Student: The target is a TPR_REGION domain-containing protein from Haematococcus lacustris: MVGETGDEGSSSQASQEEEELPSYEFRFECAKLLLELDESTETAVEVLQSLVEEDDTNPDVWQLLSLALYSGHQYEEALEAIVRGQSLMRRMRVPKADPHWAGFEELAGAVKDAMGQEAAALGEAGIKGTA

The starting nanobody, numbered sequentially along its chain, is: QVQLQESGGGLVQAGGSLRLSCAASGRTDNIRAYAWFRQTPGKEREFVAAIYLSVDVTLYADSVKGRLTISRGNAKNTVSLQMNVLKPDDTAVYYCAAQQRTGRKPYVYWGQGTQVTVSS

A model of the two together, with the target as the first chain:
Amino acid sequence: MVGETGDEGSSSQASQEEEELPSYEFRFECAKLLLELDESTETAVEVLQSLVEEDDTNPDVWQLLSLALYSGHQYEEALEAIVRGQSLMRRMRVPKADPHWAGFEELAGAVKDAMGQEAAALGEAGIKGTA
Amino acid sequence: QVQLQESGGGLVQAGGSLRLSCAASGRTDNIRAYAWFRQTPGKEREFVAAIYLSVDVTLYADSVKGRLTISRGNAKNTVSLQMNVLKPDDTAVYYCAAQQRTGRKPYVYWGQGTQVTVSS
């Protein structure tokens, strides 16, 4: 669709923003690339947070946001995003066989494992100057 | 600026139970997690259990799963470690730790430790 009706980008709602901003889909693909590079995890999180604020009904976006937060060591936020994605899928009555269910569960496990490793490492690194 | 005080240690027979408590005071409003560690003489400090407050997630070392339970204590700013089916290998000084997260680097505060001795 051409952007002829999109000349009003300054006052736009979600549909008009696609003409002025890169599309929702393009921004989602950019977030995937940012995570693959490992150099721009914070930027990927910002993009994905913007996408869920615009439209929070896409399980793929919630799953990628959860992964981005995990990669950035924001473990509590990653767990919250996972719960939101699962809640969305429940409300949509997504079938049990849908791979997003397993994907969220696997990611939650990985996040909890990372939290455990971080906690264990604190005993080794210790704050020697304060204790 | 967080002070931690452990209590509840002591001598117990194998198979018995103890409940440790840790009270935090000072600047406790940004504590992210509480943890228990233990140490025997000549060995490195070993992770036992942690609780992450905002998401209420508990984590355990494999050696203690099913026997030890970390939970919020009855009083505010307290955490407990319920220790069941104790073994002589659980004999150690148990330390409470509190982790603050200030956006960059975690700060960890340590208690003085409480001795747990499990006799065979």

Tutor: Every structure and binding outcome we discuss comes from computation rather than experiment.

Student: The first variant is T58A, in the binder's CDR2. T58 has no stable contact with the target. What happens?

Tutor: It scores far above the starting design, so T58A enters the parent sequence, the best design so far, on which variants are built. A58 makes no stable contact either, so the contacts don't explain the gain. An effect on neighboring CDR2 residues is one possibility.

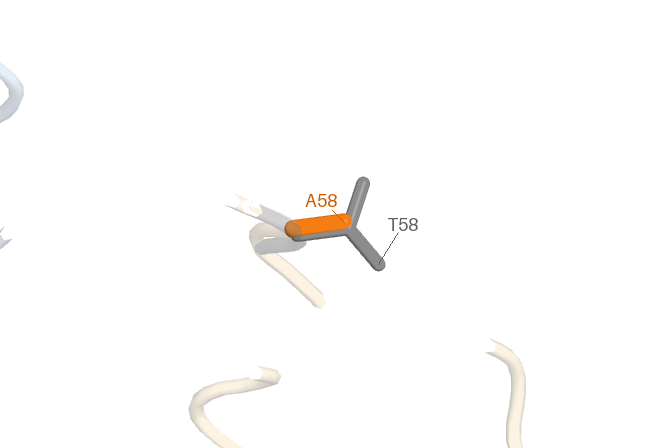
T58A, with the old side chain gray and the new one orange; target residues, blue in close-ups, are too distant to appear here. Each close-up shows one of several predicted models, with close polar atoms joined by dashes; the discussion ignores those that don't recur across predictions.

Student: The binder's Y52 lies against the target's M115 and hydrogen-bonds to its backbone. What does Y52F do?

Tutor: The modelled interaction gets much weaker, and Y52 stays. The variant cannot be placed reliably on the target. Phenylalanine keeps the ring and lacks only the hydroxyl, which suggests that the hydrogen bond is an important anchor.

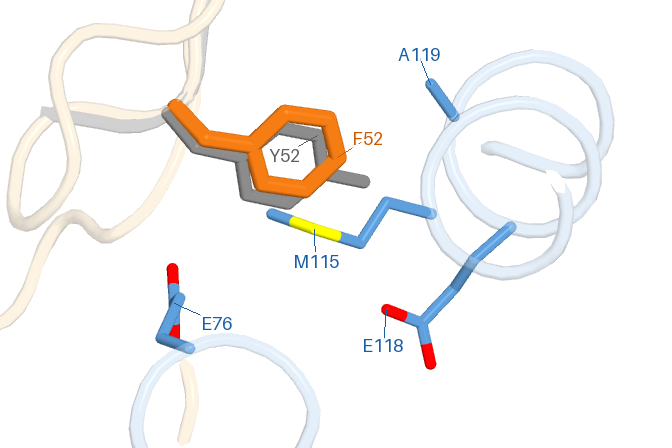
Y52F beside target residues E76, M115, E118 and A119.

Student: How about V55I with Q99W? In the parent sequence, V55 touches the target's E76, L79 and E80, while Q99 in CDR3 meets its L122.

Tutor: That pair scores far below the parent sequence and is dropped. I55 keeps E76 and L79 but loses E80, while W99 reaches the target's A119 as well as L122. Elsewhere, Y52 loses its backbone hydrogen bond, and the binder's W110 loses contact with target G129. The larger side chains may shift the binder off its anchor, though either could be responsible.

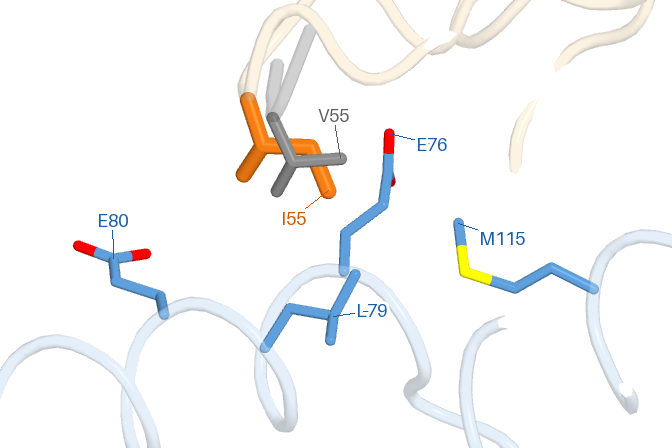
V55I with target residues E76, L79, E80 and M115.

Student: R32 in CDR1 rests against the target's E76 and forms salt bridges with E76 and E118. What if R32Y is combined with Y52H, at the position that holds M115?

Tutor: Together they are predicted to diminish binding greatly, and no dependable arrangement of the complex emerges. Tyrosine lacks the positive charge that suits two glutamates, and histidine is probably too short to reproduce Y52's hydrogen bond. Neither is kept.

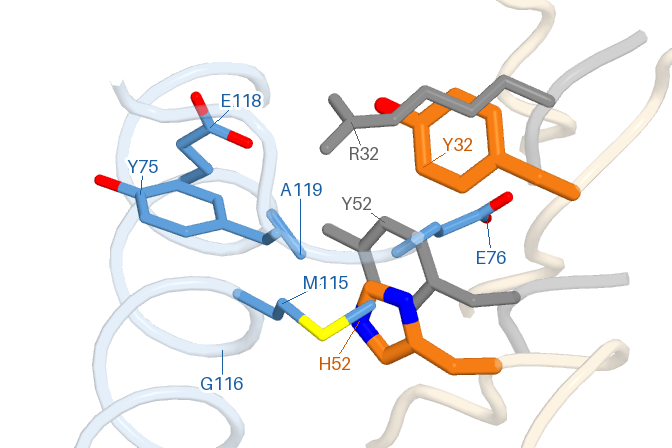
Y52H and R32Y among target residues Y75, E76, M115, G116, E118 and A119.

Student: And R32S with L59Q? R32 makes those salt bridges, and L59 in CDR2 sits against the target's K112 and M115.

Tutor: This scores far below the parent sequence, with its placement too uncertain to read contacts from. Serine cannot form salt bridges, and glutamine puts a polar amide where leucine meets methionine and probably the hydrocarbon stretch of lysine. Both are plausible costs.

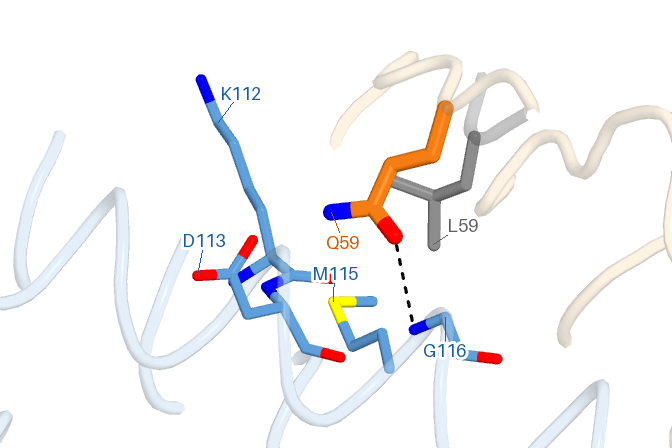
L59Q near target residues K112, D113, M115 and G116.

Student: D29 in CDR1 has no lasting contact with the target. How does D29P fare?

Tutor: It scores about level with the parent sequence and is not adopted. P29 also stays off the target, and the binder's W110 loses its contact with target G129. The loop seems to tolerate proline's rigidity here, and that W110 contact appears to matter little.

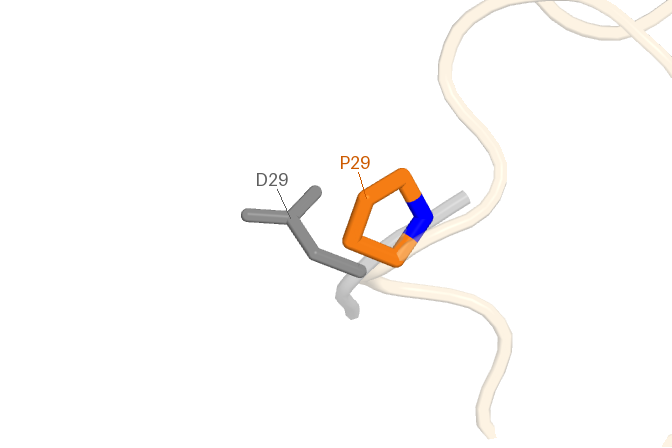
D29P, with no target residue near enough to show.

Student: What about R32I and L59R, changing the binder's partner for E76 and E118 and its contact with K112 and M115?

Tutor: The modelled interaction becomes far weaker, without a trustworthy position for the binder. Isoleucine offers the glutamates no charge, while R59 would bring a positive charge near the target's K112. Lost attraction and added repulsion could both contribute.

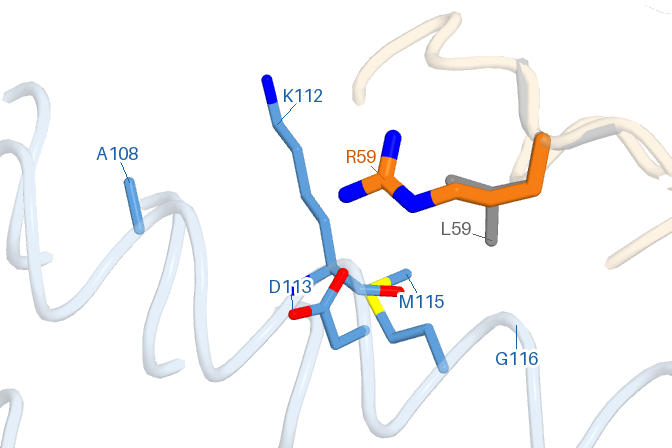
L59R, overlaid on the parent's pose, with target residues A108, K112, D113, M115 and G116.

Student: Next is V55T with V108I. V55 lies against the target's E76, L79 and E80, and V108 in CDR3 touches its L122.

Tutor: These are predicted to diminish binding sharply, so both valines remain. The new contacts are unresolved. Threonine is close to valine in size but swaps a methyl for a hydroxyl, and isoleucine adds a carbon. At least one site seems sensitive to small changes in polarity or shape.

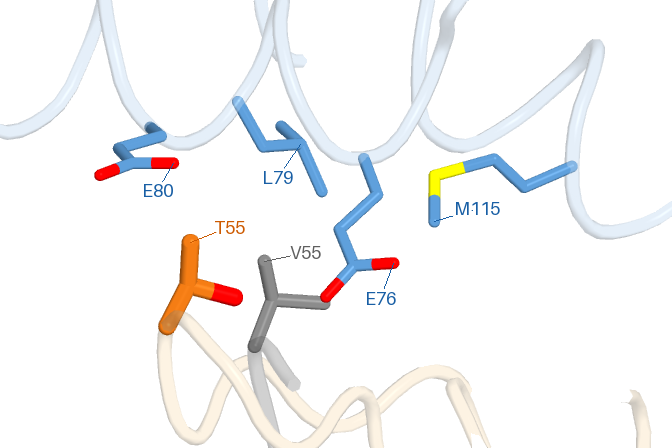
V55T beside target residues E76, L79, E80 and M115.

Student: What does Y52D do on its own, replacing the ring and hydroxyl that engage the target's M115?

Tutor: It scores far below the parent sequence and yields no reliable complex. Aspartate probably cannot reach the M115 backbone, and it brings negative charge toward the target's E76 and E118. As with Y52F, losing the hydrogen bond may be enough to explain it.

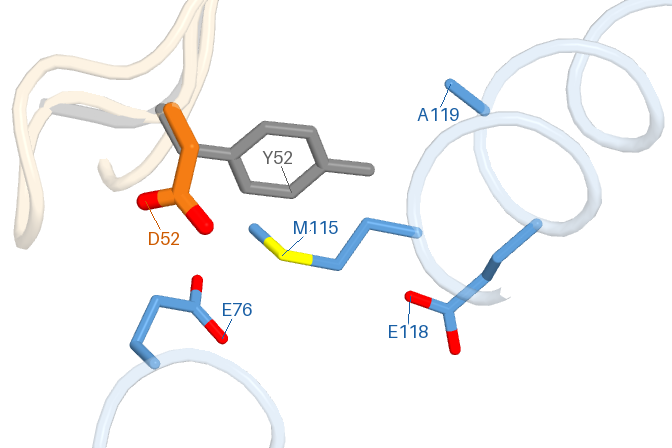
Y52D, overlaid on the parent's pose, with target residues E76, M115, E118 and A119.

Student: Suppose CDR2 takes Y52S, S54A and L59R together. Y52 holds the target's M115, S54 only grazes its E76 and E80, and L59 meets its K112 and M115.

Tutor: The modelled interaction gets much weaker, and the binder's placement is uncertain. Serine has a hydroxyl, but nothing like tyrosine's reach, and arginine may again be repelled by K112. With those alongside it, S54A cannot be judged separately.

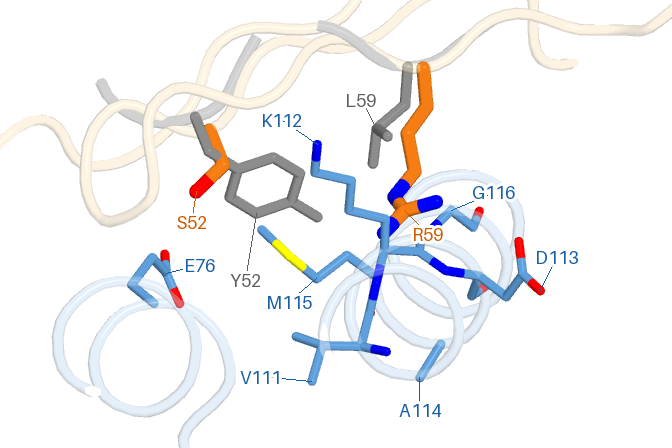
L59R and Y52S, overlaid on the parent's pose, with target residues including E76, K112, M115 and G116.

Student: And V55W alone, where the binder's valine sits against the target's E76, L79 and E80?

Tutor: Tryptophan is predicted to diminish binding greatly. No convincing geometry comes out, but crowding is a reasonable inference: valine already touches this helix, leaving little room for a large double ring.

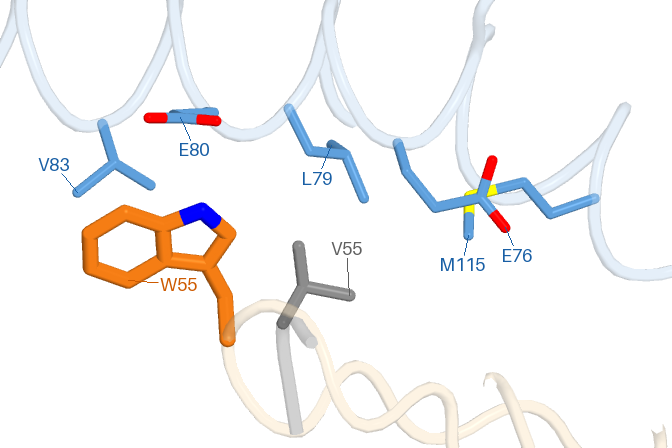
V55W with target residues E76, L79, E80, V83 and M115.

Student: In CDR3, R104, P106 and Y107 all lack stable target contacts. What comes of R104G, P106Y and Y107D?

Tutor: This variant scores above the parent sequence, and all three mutations join T58A. None of the new residues makes a stable contact, but the binder's Y52 now also touches target A119. Changing the loop's flexibility and charge may let the binder settle differently. Any such effect is indirect, and no single mutation can take the credit.

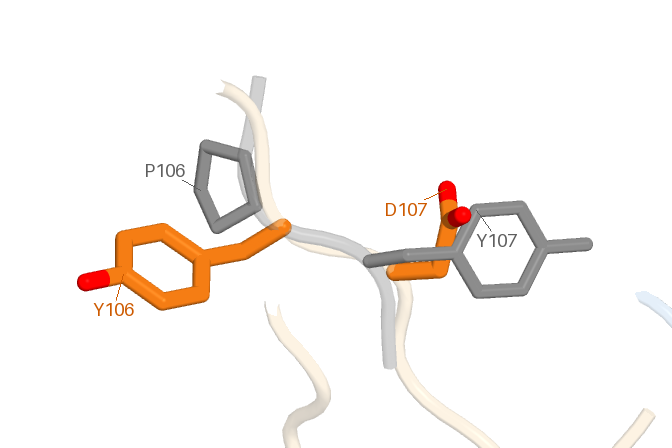
Y107D and P106Y, with no target residue close enough to draw.

Student: Now take A35N, Y52L and V57I. A35 in CDR1 just brushes the target's L122, Y52 engages its M115 and A119, and V57 in CDR2 touches its L79 and K112.

Tutor: The result scores far below the new parent sequence, and its contacts cannot be assigned with confidence. Leucine is hydrophobic, but its side chain cannot hydrogen-bond to M115, which fits the other Y52 replacements. Extra bulk at 35 or 57 could also play a part.

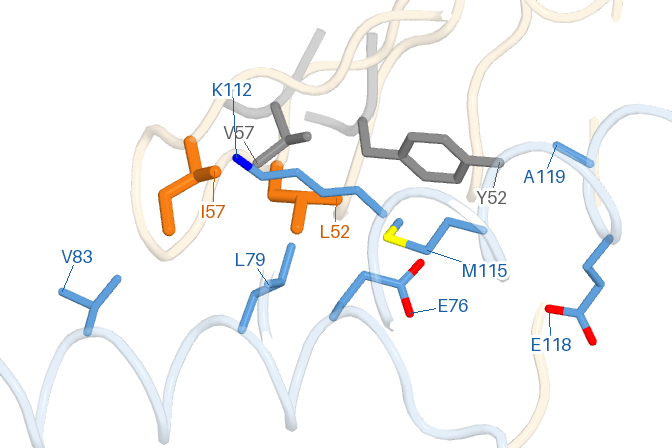
Y52L and V57I among target residues including L79, K112, M115 and A119.

Student: What about R32V, S54N and V55L? R32 bridges to the target's E76 and E118, S54 skims its E76 and E80, and V55 contacts both of those and L79.

Tutor: The modelled interaction is much weaker, with no well-defined complex. Valine at 32 removes the charge pairing, and the larger residues at 54 and 55 may crowd the target helix. The parent sequence stands.

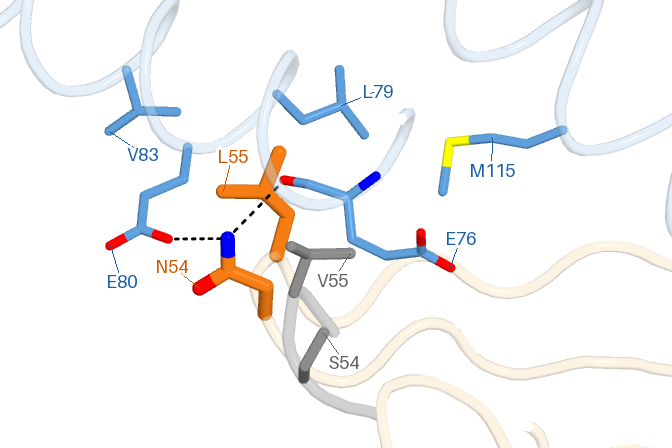
V55L and S54N beside target residues E76, L79, E80, V83 and M115.

Student: Another variant combines D29E, V57L and Y106K. Of those binder residues, only V57 has stable contacts, with the target's L79 and K112.

Tutor: That combination is predicted to diminish binding greatly and is set aside. There is no reliable placement, so contacts cannot identify the cause. Y106K might undo something useful in the altered CDR3, but the other mutations are not ruled out.

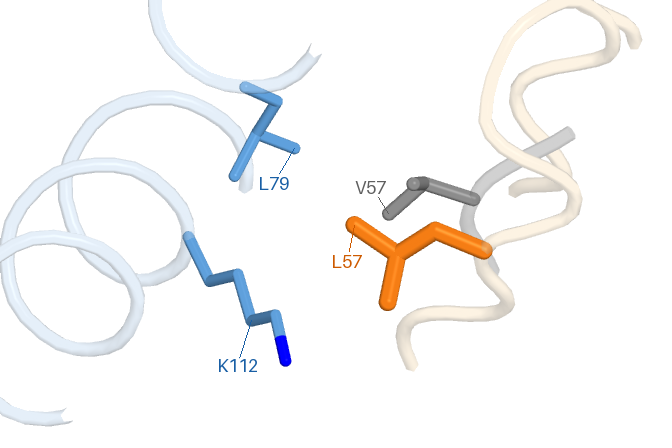
V57L near target residues L79 and K112.

Student: What if V57L comes with A58P instead? V57 touches the target's L79 and K112, while A58 has no steady partner.

Tutor: Predicted binding is essentially unchanged, and the parent sequence stays as it is. L57 contacts the target's K112 and M115, giving up L79, and the binder's L59 loses K112. This looks like an even trade. It also suggests that V57L alone does not explain the previous variant's drop.

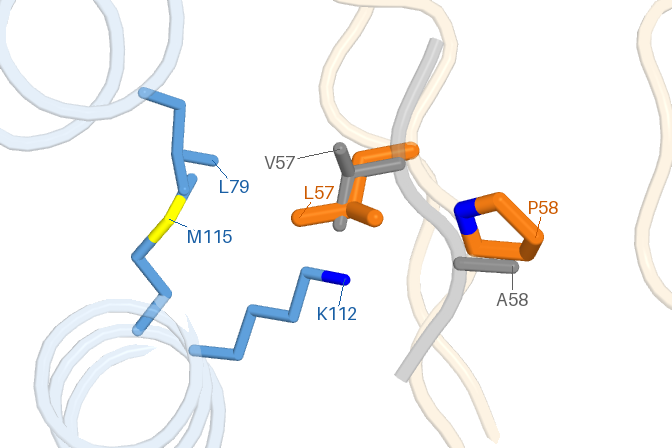
V57L and A58P with target residues L79, K112 and M115.

Student: And A33I with V57L? A33 in CDR1 has no stable target contact, and V57 again starts against L79 and K112.

Tutor: This pair is predicted to boost binding, and both are carried forward. I33 reaches the target's L122, and L57 meets its K112 and M115. The binder's Y52 loses A119 but gains contact with E76 and a hydrogen bond to E118, while L59 loses K112. Isoleucine against leucine is a good hydrophobic match and a plausible source of the gain, although neither mutation appears alone.

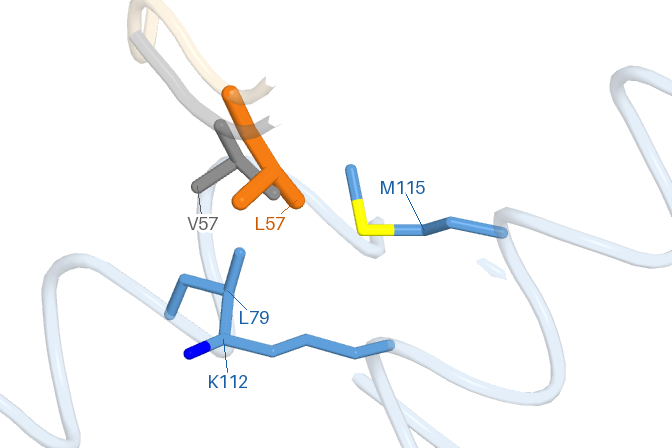
V57L alongside target residues L79, K112 and M115.

Student: How do R32K and L59F fare? R32 forms salt bridges with the target's E76 and E118, and L59 now touches only its M115.

Tutor: They score below the parent sequence and are not kept. K32 retains the salt bridge to E118 and touches E76, but no longer bridges to it. F59 spreads over the target's K112, M115 and G116, while the binder's V55 loses E80. Arginine's broad charged group probably spans two glutamates better than lysine can, though the bulkier F59 may also disturb the fit.

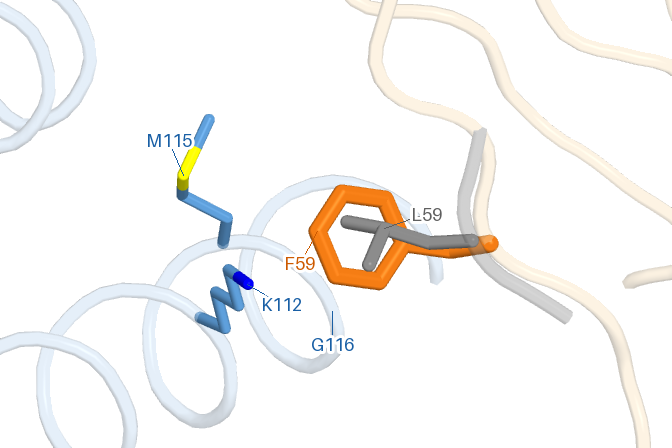
L59F with target residues K112, M115 and G116.

Student: Which design comes out best overall?

Tutor: The one carrying A33I, V57L, T58A, R104G, P106Y and Y107D. It scores far above the starting design, and its interface is predicted with confidence. Its sequence is: QVQLQESGGGLVQAGGSLRLSCAASGRTDNIRIYAWFRQTPGKEREFVAAIYLSVDLALYADSVKGRLTISRGNAKNTVSLQMNVLKPDDTAVYYCAAQQRTGGKYDVYWGQGTQVTVSS

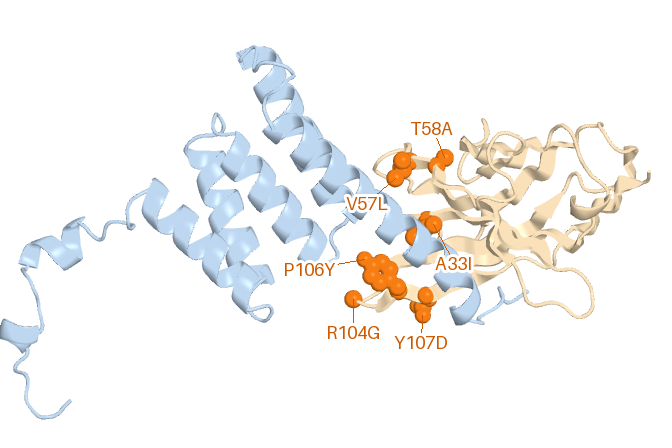
The whole final complex, with the target pale blue, the binder pale orange and side chains that differ from the start as orange spheres.

Student: So what does this target want from a binder?

Tutor: The predictions favor two polar anchors on this mostly helical site. One is arginine at binder position 32, pairing with the target's E76 and E118. The other is tyrosine at 52, lying against target M115 and hydrogen-bonding to its backbone and to E118. The case for tyrosine is firmer, because R32 only changes alongside other residues.

Around these, they favor hydrophobic side chains of modest size: valine at 55 against the target's E76 and E80, leucines at 57 and 59 over its M115, and isoleucine at 33 joining Q99 at its L122. The binder's framework residues F37, F47 and W110 cover the target's A119, A120, L122, G123 and I127, although no variant tests them.

The predictions argue against losing the hydroxyl or reach of Y52, removing the charge at 32 and enlarging 55, and less directly against polar or positive residues at 59. They also favor alanine at 58 and the combination of G104, Y106 and D107, so positions without stable target contacts deserve attention too.